An arginine on a surface loop of cysteine dioxygenase from Francisella, the target here, offers a binder both a positive charge and a long stalk to pack against. Near it lie a second arginine and several nonpolar side chains.

Target sequence: MSNKLKMIKEHCKSNQYDLKVLIKQIISLIDDDLLNLCCNDSVKYTRTSLYNDSLIEVLLLRWPPASRSYIHDHDLQECYVSLIQGRLTNVLYGFNRDEFAALSESEVKRGYIYEAKDTEIHSIQNRGLETAYSLHIYSKPVKKCKIYSKNGEYEIKELSYDEIL

Starting minibinder, 70 residues: QRYLTLAEQLIIFMFVFDDYEYDDEPEKIKKYYKENNKKVTIEEYKKYLKDNFEIKNYEYFEEKFLKVIQ

In silico complex, binder last:
């Protein structure tokens, strides 16, 4: 285990009560060596677990060009996201009358910690030609979420990891 | 003459079929890219998309394709 990964895990164990502080503490520890451990043979985004216990989960996500997440919610969990490298677009969805649609979109800003609201339905997308990376911290490991189709129907799915470090 | 990279092909697909559900289509495009020895021209890719995916509006398809490859 690298020294930086060990330090990340130590911060996670000691700062489980304030996730916004926690993500700020570990952002600078995400170096190129750690990014290179992410699964890199997929055209879809991948999820690498850096830390997981009963209270929190810390993930590094790799976003190849044109990759996007499912349109999903967070099942009432706290979620903090930081852009580590590249560019990402966050698209918010909802119902306008009876029609499910993209309601707004914004660029995830470098150096800003995005707090996803627990009722928020969204998709994160890489619309660029370069691979992007983001750091995610959730209260309670995300095991199930609603995955929405474009017509607003959904199914409940369990999420899995591509790598565990 | 100009070959599209895999990244360009995937970005074109994302914008041209922006109402398309998340599915296994990126893997199909990766397979097509590899089967053509990474040498896919703009016109060949346009034909591939027309042959393998439902085009609901051909004017929209052409407009979006041009915007992405500029």
């Amino acid at each position: 285990m690298s020294n930086k990964l060990k330090m990340i895990k130590e911060h996670c164990k000691s700062n489980q009560y304030d996730l916004k502080v926690l993500i700020k503490q570990i952002i600078s520890l995400i170096d190129d060596d750690l990014l290179n451990l992410c699964c890199n043979d997929s055209v879809k985004y991948t999820r690498t677990s850096l830390y997981n216990d009963s209270l929190i989960e810390v993930l590094l996500l790799r976003w190849p060009p044109a990759s996007r997440s499912y349109i999903h919610d967070h099942d009432l969990q706290e979620c903090y996201v930081s852009l580590i490298q590249g560019r990402l677009t966050n698209v918010l969805y909802g119902f306008n009358r009876d029609e499910f649609a993209a309601l707004s979109e914004s660029e995830v800003k470098r150096g800003y910690i995005y707090e996803a609201k627990d009722t928020e339905i969204h998709s994160i997308q890489n619309r660029g030609l370069e691979t992007a990376y983001s750091l995610h911290i959730y209260s309670k490991p995300v095991k199930k979420c609603k995955i929405y189709s474009k017509n607003g129907e959904y199914e409940i799915k369990e999420l899995s990891y591509d790598e565990i470090l | 003459q100009r070959y599209l990279t895999l990244a360009e092909q995937l970005i074109i697909f994302m914008f041209v079929f922006d109402d398309y559900e998340y599915d296994d289509e990126p893997e199909k495009i990766k397979k097509y890219y590899k089967e053509n020895n990474k040498k896919v021209t703009i016109e060949e890719y346009k034909k591939y998309l027309k042959d393998n995916f439902e085009i609901k509006n051909y004017e929209y398809f052409e407009e979006k394709f041009l915007k992405v490859i500029q």

All structures and binding effects described here are computed predictions, and none has been measured.

That arginine is target R68, which meets binder M14, Y20 and Y22 in the starting design. The binder's first helix lies across target P65, A66 and R127 to L129, the following loop reaches target K44 and K150, and the second helix covers target V43. Each candidate mutates the current lead, the best binder so far.

## Candidate 1

Following L to K at position 10 and Y to H at position 22, predicted binding is greatly reduced. In the lead, L10 rests on target V43 and Y22 on target R68, but the candidate cannot be placed reliably on the target. A charge beside a nonpolar valine is a plausible cost, although the two mutations are not separated here.

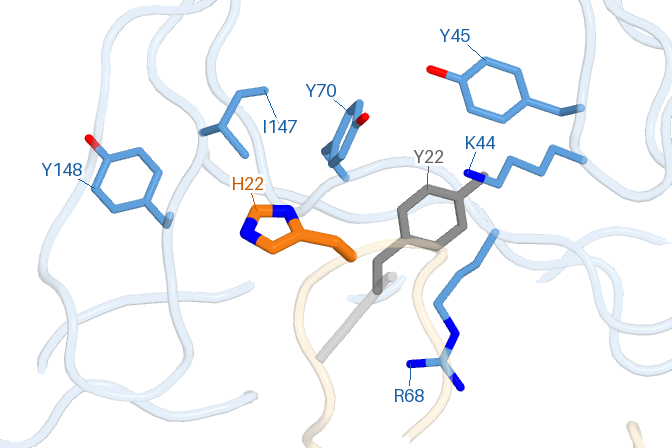
Y to H at position 22, with the old side chain gray, the new one orange, and target residues including K44, R68 and Y70 blue. These views use one predicted model apiece and draw its polar contacts as dashes; some don't hold up in repeat predictions, and the text doesn't count them.

## Candidate 2

With L to I at position 10 and I to Y at position 11 in place, the target is predicted to be engaged far worse than by the current lead. I11 normally nestles among target P65, A66, R127, G128 and L129. Tyrosine may be too large there, and isoleucine changes the shape offered to target V43, but no dependable binding mode emerges to confirm either idea.

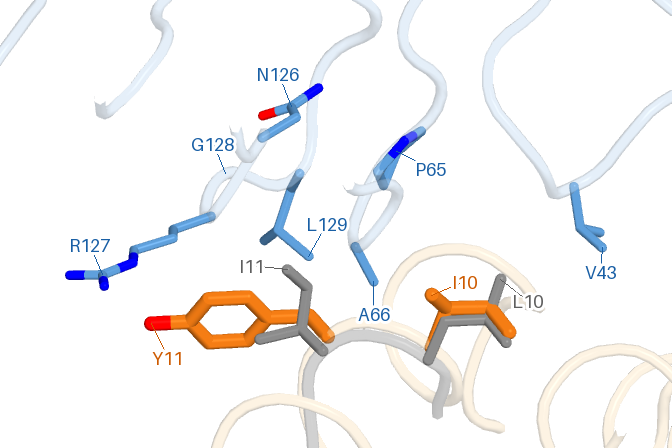
L to I at position 10 and I to Y at position 11, overlaid on the earlier design's pose near target V43, P65 and R127.

## Candidate 3

Introduce I to Q at position 11 and E to W at position 27, and the result is a steep decline in computed binding. Glutamine puts a polar amide where isoleucine packed against target P65 and L129, while tryptophan adds bulk where E27 leaned on target V43. Either could spoil the fit, and the binder's placement becomes uncertain.

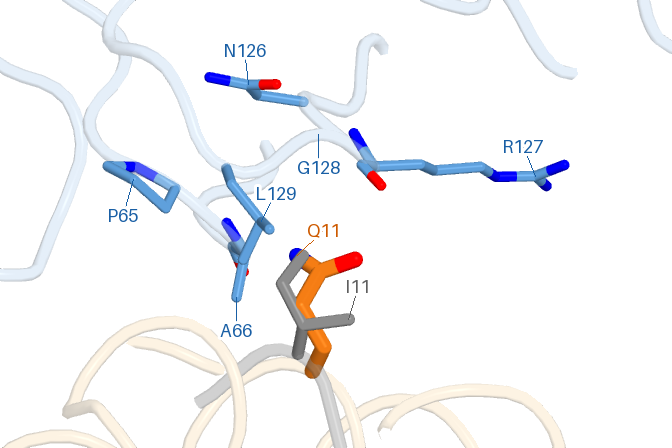
I to Q at position 11, overlaid on the earlier design's pose beside target P65, A66 and L129.

## Candidate 4

After A to F at position 7 and I to D at position 11, modelled binding drops sharply, with no trustworthy pose. A7 and I11 sit a helical turn apart, both against target P65. A phenyl ring may not fit where a methyl group did, and burying aspartate's charge is usually costly, even with target R127 nearby.

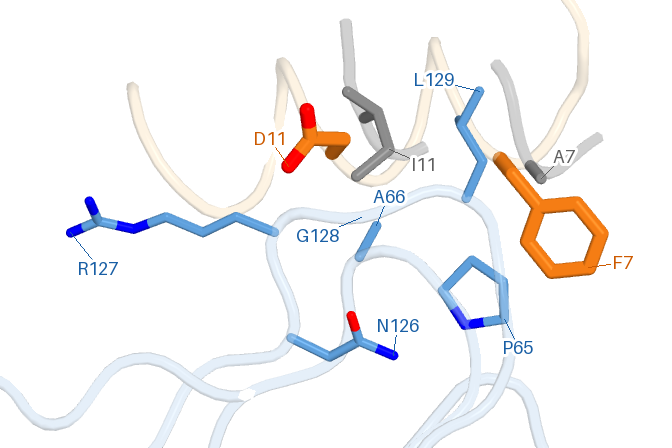
A to F at position 7 and I to D at position 11, with target P65, R127 and L129.

## Candidate 5

With L to Y at position 10 and I to V at position 11, the binder is expected to hold the target far less well than the current lead does. Tyrosine brings a large ring to the contact with target V43, while valine trims one carbon from the contact around target A66. The complex is too uncertain to show which matters.

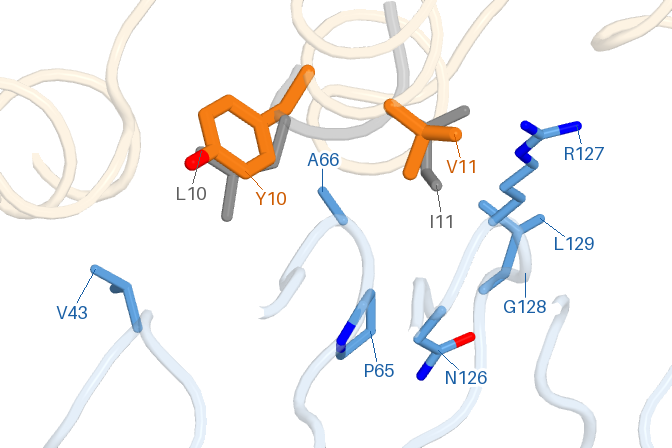
L to Y at position 10 and I to V at position 11, with target V43, A66 and L129.

## Candidate 6

Mutate M to L at position 14 and Y to E at position 22, and predicted binding falls a long way. M14 spans target A66, R68 and R127, whereas the shorter, branched leucine keeps only A66. E22 loses tyrosine's packing on target R68 and forms no lasting salt bridge in exchange. Binder E21 also leaves target S149. Thinner cover over the arginines may explain the loss.

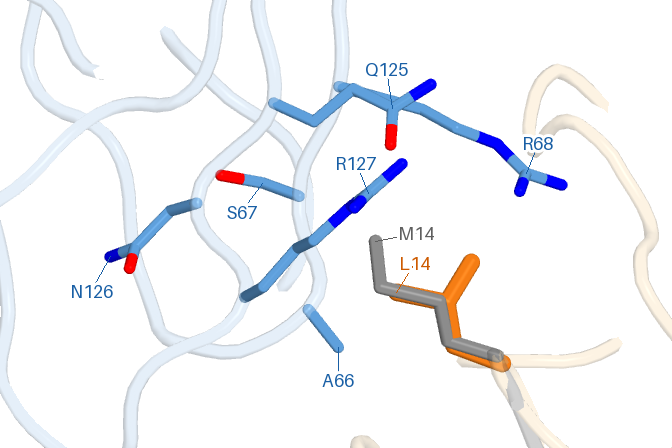
M to L at position 14, with target A66, R68 and R127.

## Candidate 7

Following M to S at position 14 and P to H at position 26, computed binding is much weaker, and the binder finds no reliable seat. Serine is probably too short to reach along the target's arginines as methionine does. Histidine, meanwhile, replaces the compact proline against target V43 with a larger, more polar ring.

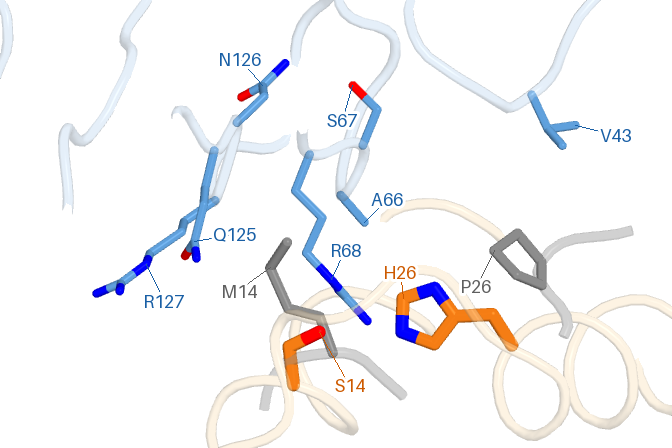
M to S at position 14 and P to H at position 26, with target V43, A66, R68 and R127.

## Candidate 8

With L to I at position 10 and E to Y at position 21 in place, modelled engagement is far poorer than for the current lead. E21 lies against target S149 and K150 and hydrogen-bonds to the K150 backbone. Tyrosine removes a charge suited to that lysine, and isoleucine favors a helix less than leucine. Without a credible pose, both explanations remain conjecture.

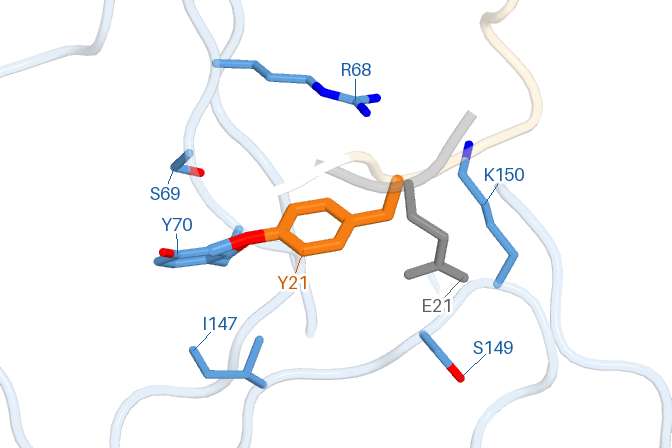
E to Y at position 21, with target R68, S149 and K150.

## Candidate 9

Introduce A to V at position 7 and L to M at position 10, and what follows is a large decline in predicted binding. The original residues touch target P65 and V43 respectively, and their replacements cannot be located with confidence. Both are still nonpolar, which suggests that shape matters on this helix as well as hydrophobicity.

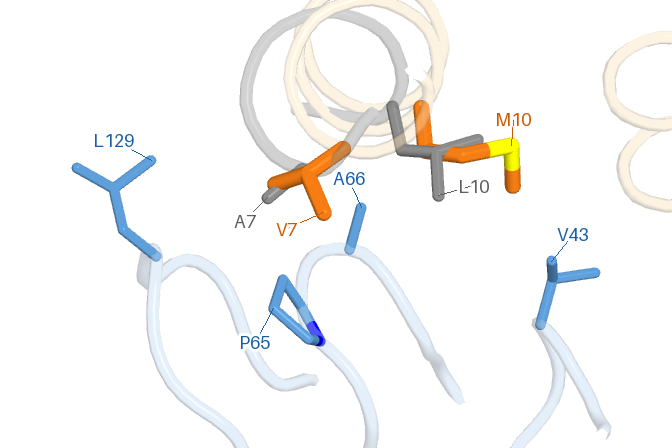
A to V at position 7 and L to M at position 10, with target V43, P65 and L129.

## Candidate 10

After E to Q at position 8 and P to A at position 26, expected binding is reduced. Local contacts change little: Q8 grazes target L129 as E8 did, and A26 still meets target V43. Elsewhere, binder D23 gains packing on target K44, but F15 leaves target R127, and E21 loses target S149 and its bond to the K150 backbone. A small shift of the whole binder may be responsible.

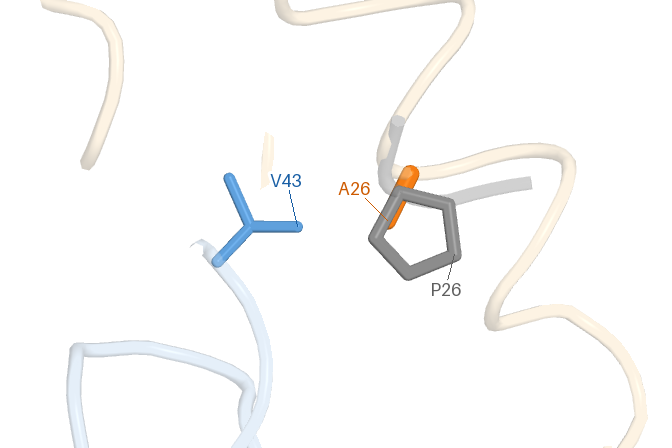
P to A at position 26, with target V43.

## Candidate 11

With K to G at position 38 and N to K at position 52, the target is predicted to be engaged better than by the current lead. Neither position, in a loop and the third helix respectively, holds a target contact before or after. Binder E21 loses target S149 and its bond to the K150 backbone, and Y22 comes off target R68, so these changes do not explain the gain. An effect on the binder's own fold is possible. Both mutations are carried forward.

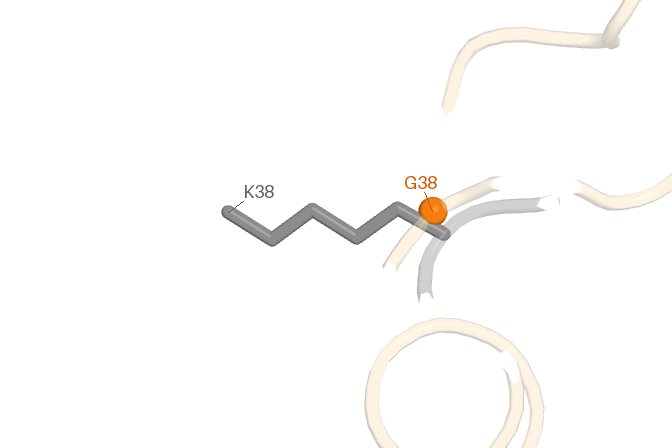
K to G at position 38, with no target residue near enough to be drawn.

## Candidate 12

Change E to D at position 8 and E to A at position 27, and computed binding declines steeply, leaving no well-defined complex. E8 only brushes target L129, while E27 rests on target V43. Aspartate may weaken the first helix, and alanine may be too short to cover the valine.

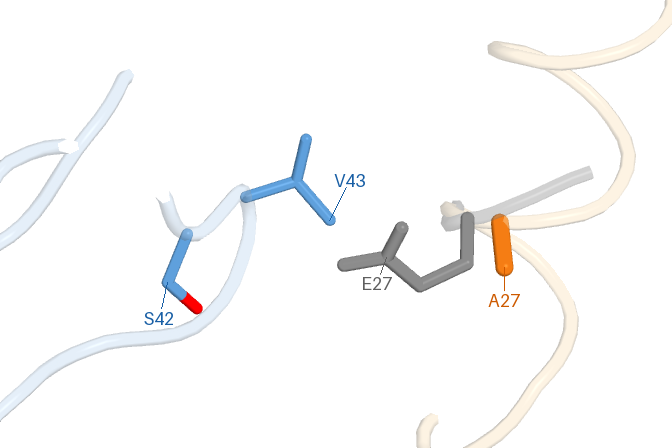
E to A at position 27, with target S42 and V43.

## Candidate 13

Following I to V at position 11 and E to D at position 21, predicted binding is greatly reduced. In the current lead, I11 sits between target P65 and L129, and E21 forms a salt bridge with target K150. Each mutation removes one carbon while keeping the chemistry, so lost reach is a possible cause, though the new pose is too doubtful to tell.

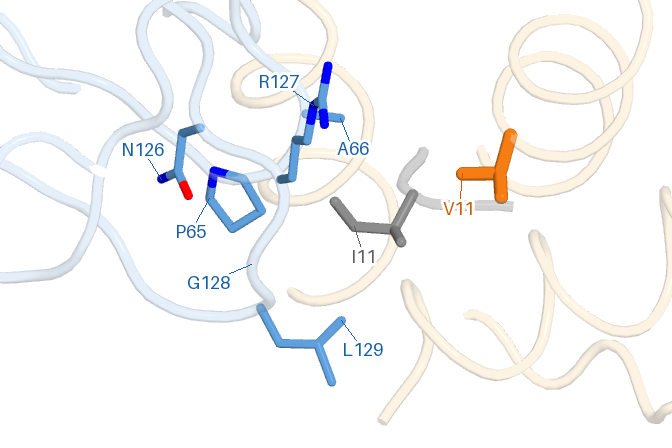
I to V at position 11, overlaid on the earlier design's pose among target P65, A66, R127 and L129.

## Candidate 14

With M to Y at position 14 and Y to A at position 20 in place, modelled engagement falls far below that of the current lead. Y20 packs against target R68 and I71 and hydrogen-bonds to S123 and the S69 backbone, while alanine merely skims R68 and I71. Y14 keeps target A66 but trades R127 for R68, and binder I11 loses target P65 and R127. Both mutations could contribute.

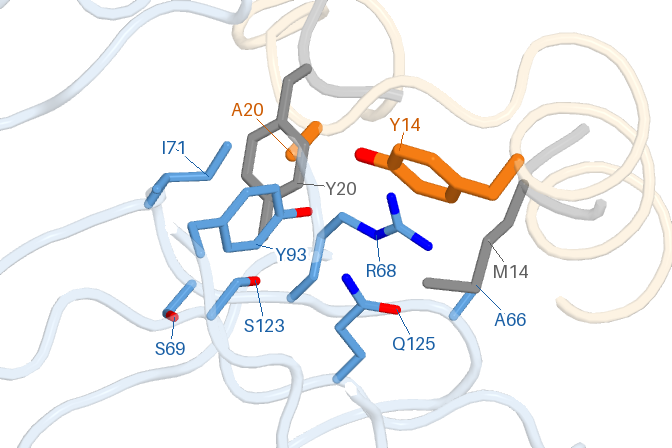
M to Y at position 14 and Y to A at position 20, with target A66, R68, S69, I71 and S123.

## Candidate 15

Introduce I to V at position 11 and Y to H at position 22, and what you get is an improvement in predicted binding. Valine keeps target A66, R127 and L129 while giving up P65 and G128, and position 22 has no stable target contact before or after. The contacts leave the gain unexplained. Both mutations join the current lead.

Since V11 and H22 are tolerated together, suspicion shifts to their earlier partners: D21 in candidate 13 and, on an older background, K10 and Y10 in candidates 1 and 5.

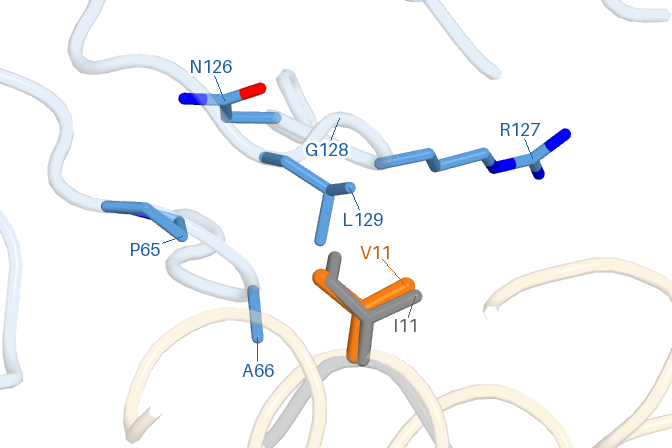
I to V at position 11, with target A66, R127 and L129.

## Candidate 16

After L to K at position 10 and Y to D at position 20, computed binding is much weaker. L10 lightly touches target V43, P65 and A66, whereas lysine hydrogen-bonds to the P65 backbone. D20 forms a salt bridge with target R68 but gives up tyrosine's packing on target R68, Y70 and I71 and its bonds to S69 and S123. The new polar contacts seem a poor exchange for that ring and hydroxyl.

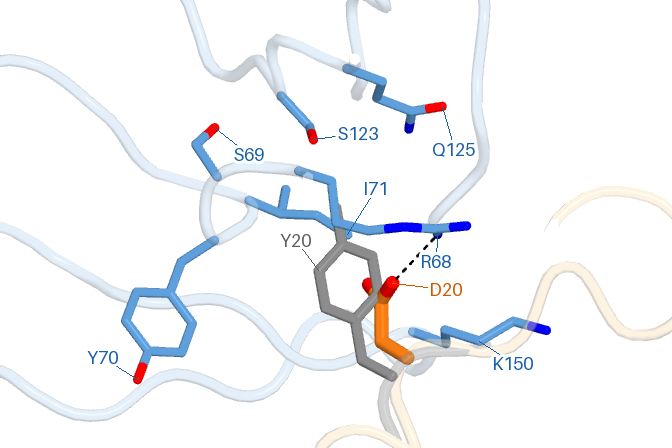
Y to D at position 20, with target R68, S69, Y70, I71 and S123.

## Candidate 17

With P to L at position 26 and F to Y at position 65, the target is expected to be engaged less well than by the current lead. Leucine still rests on target V43, and binder position 65, in the fourth helix, has no lasting target contact either way. Binder Y20, however, loses its hydrogen bonds to target S69 and S123, suggesting that one or both mutations disturb the loop indirectly.

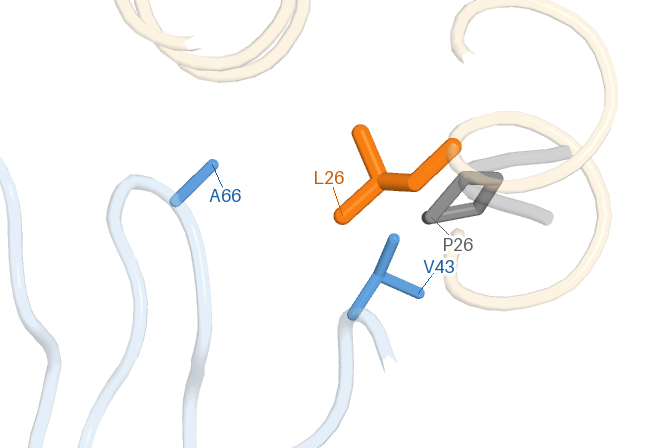
P to L at position 26, with target V43 and A66.

## Candidate 18

Mutate L to I at position 10 and D to R at position 19, and predicted binding declines heavily, with no convincing placement. D19 hydrogen-bonds through its backbone to target R68, which an arginine here might repel. Isoleucine also moves a branch point next to the helix backbone near target V43, so the cause stays open.

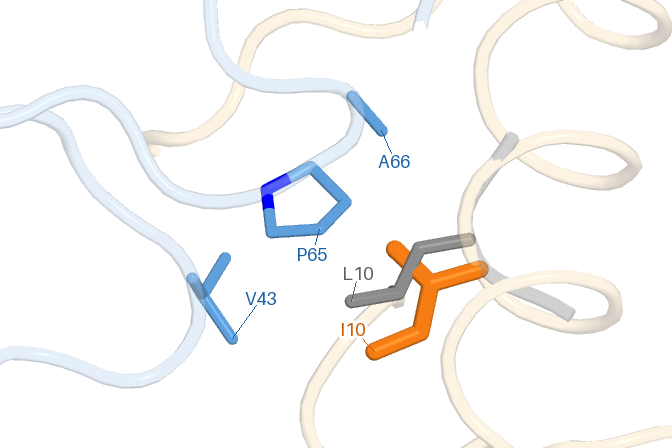
L to I at position 10, with target V43, P65 and A66.

## The resulting design

The best design overall is candidate 15: QRYLTLAEQLVIFMFVFDDYEHDDEPEKIKKYYKENNGKVTIEEYKKYLKDKFEIKNYEYFEEKFLKVIQ

It carries I to V at position 11, Y to H at position 22, K to G at position 38 and N to K at position 52. It is predicted to bind better than the start, and its interface is modelled with confidence.

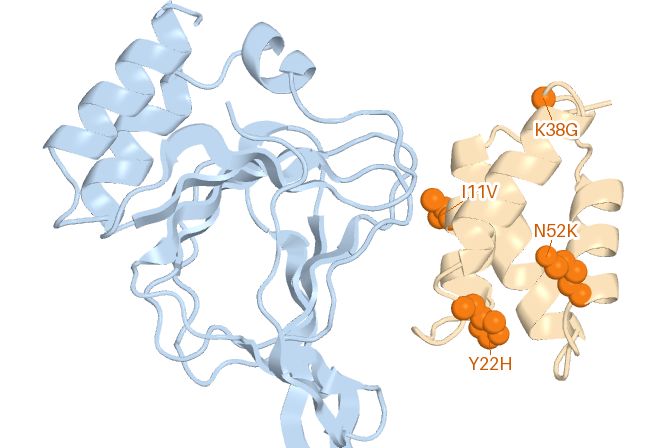
The whole final complex, with the target pale blue, the binder pale orange, and side chains that differ from the start as orange spheres.

## What this target wants

On the binder's first helix, the predictions favor a closely fitted nonpolar face: small A7 against target P65 and L129, valine or isoleucine at position 11 against A66, R127 and L129, and flexible M14 with F15 along R127. In the loop, they favor Y20, which combines packing on target R68, Y70 and I71 with hydrogen bonds to S69 and S123. Binder D18 and D19 also hold R68, by a salt bridge and a backbone hydrogen bond respectively. On the second helix, P26, E27 and K30 cover target V43.

The predictions disfavor larger residues at binder position 7, polar or aromatic ones at 11, and replacement of M14, Y20, E21, P26 or E27. Every candidate replacing L10 also fares far worse, despite its light contact in the final design. Because mutations come in pairs, these preferences are inferences about single positions. Above all, the predictions favor preserving fitted packing over trading it for a new salt bridge or hydrogen bond.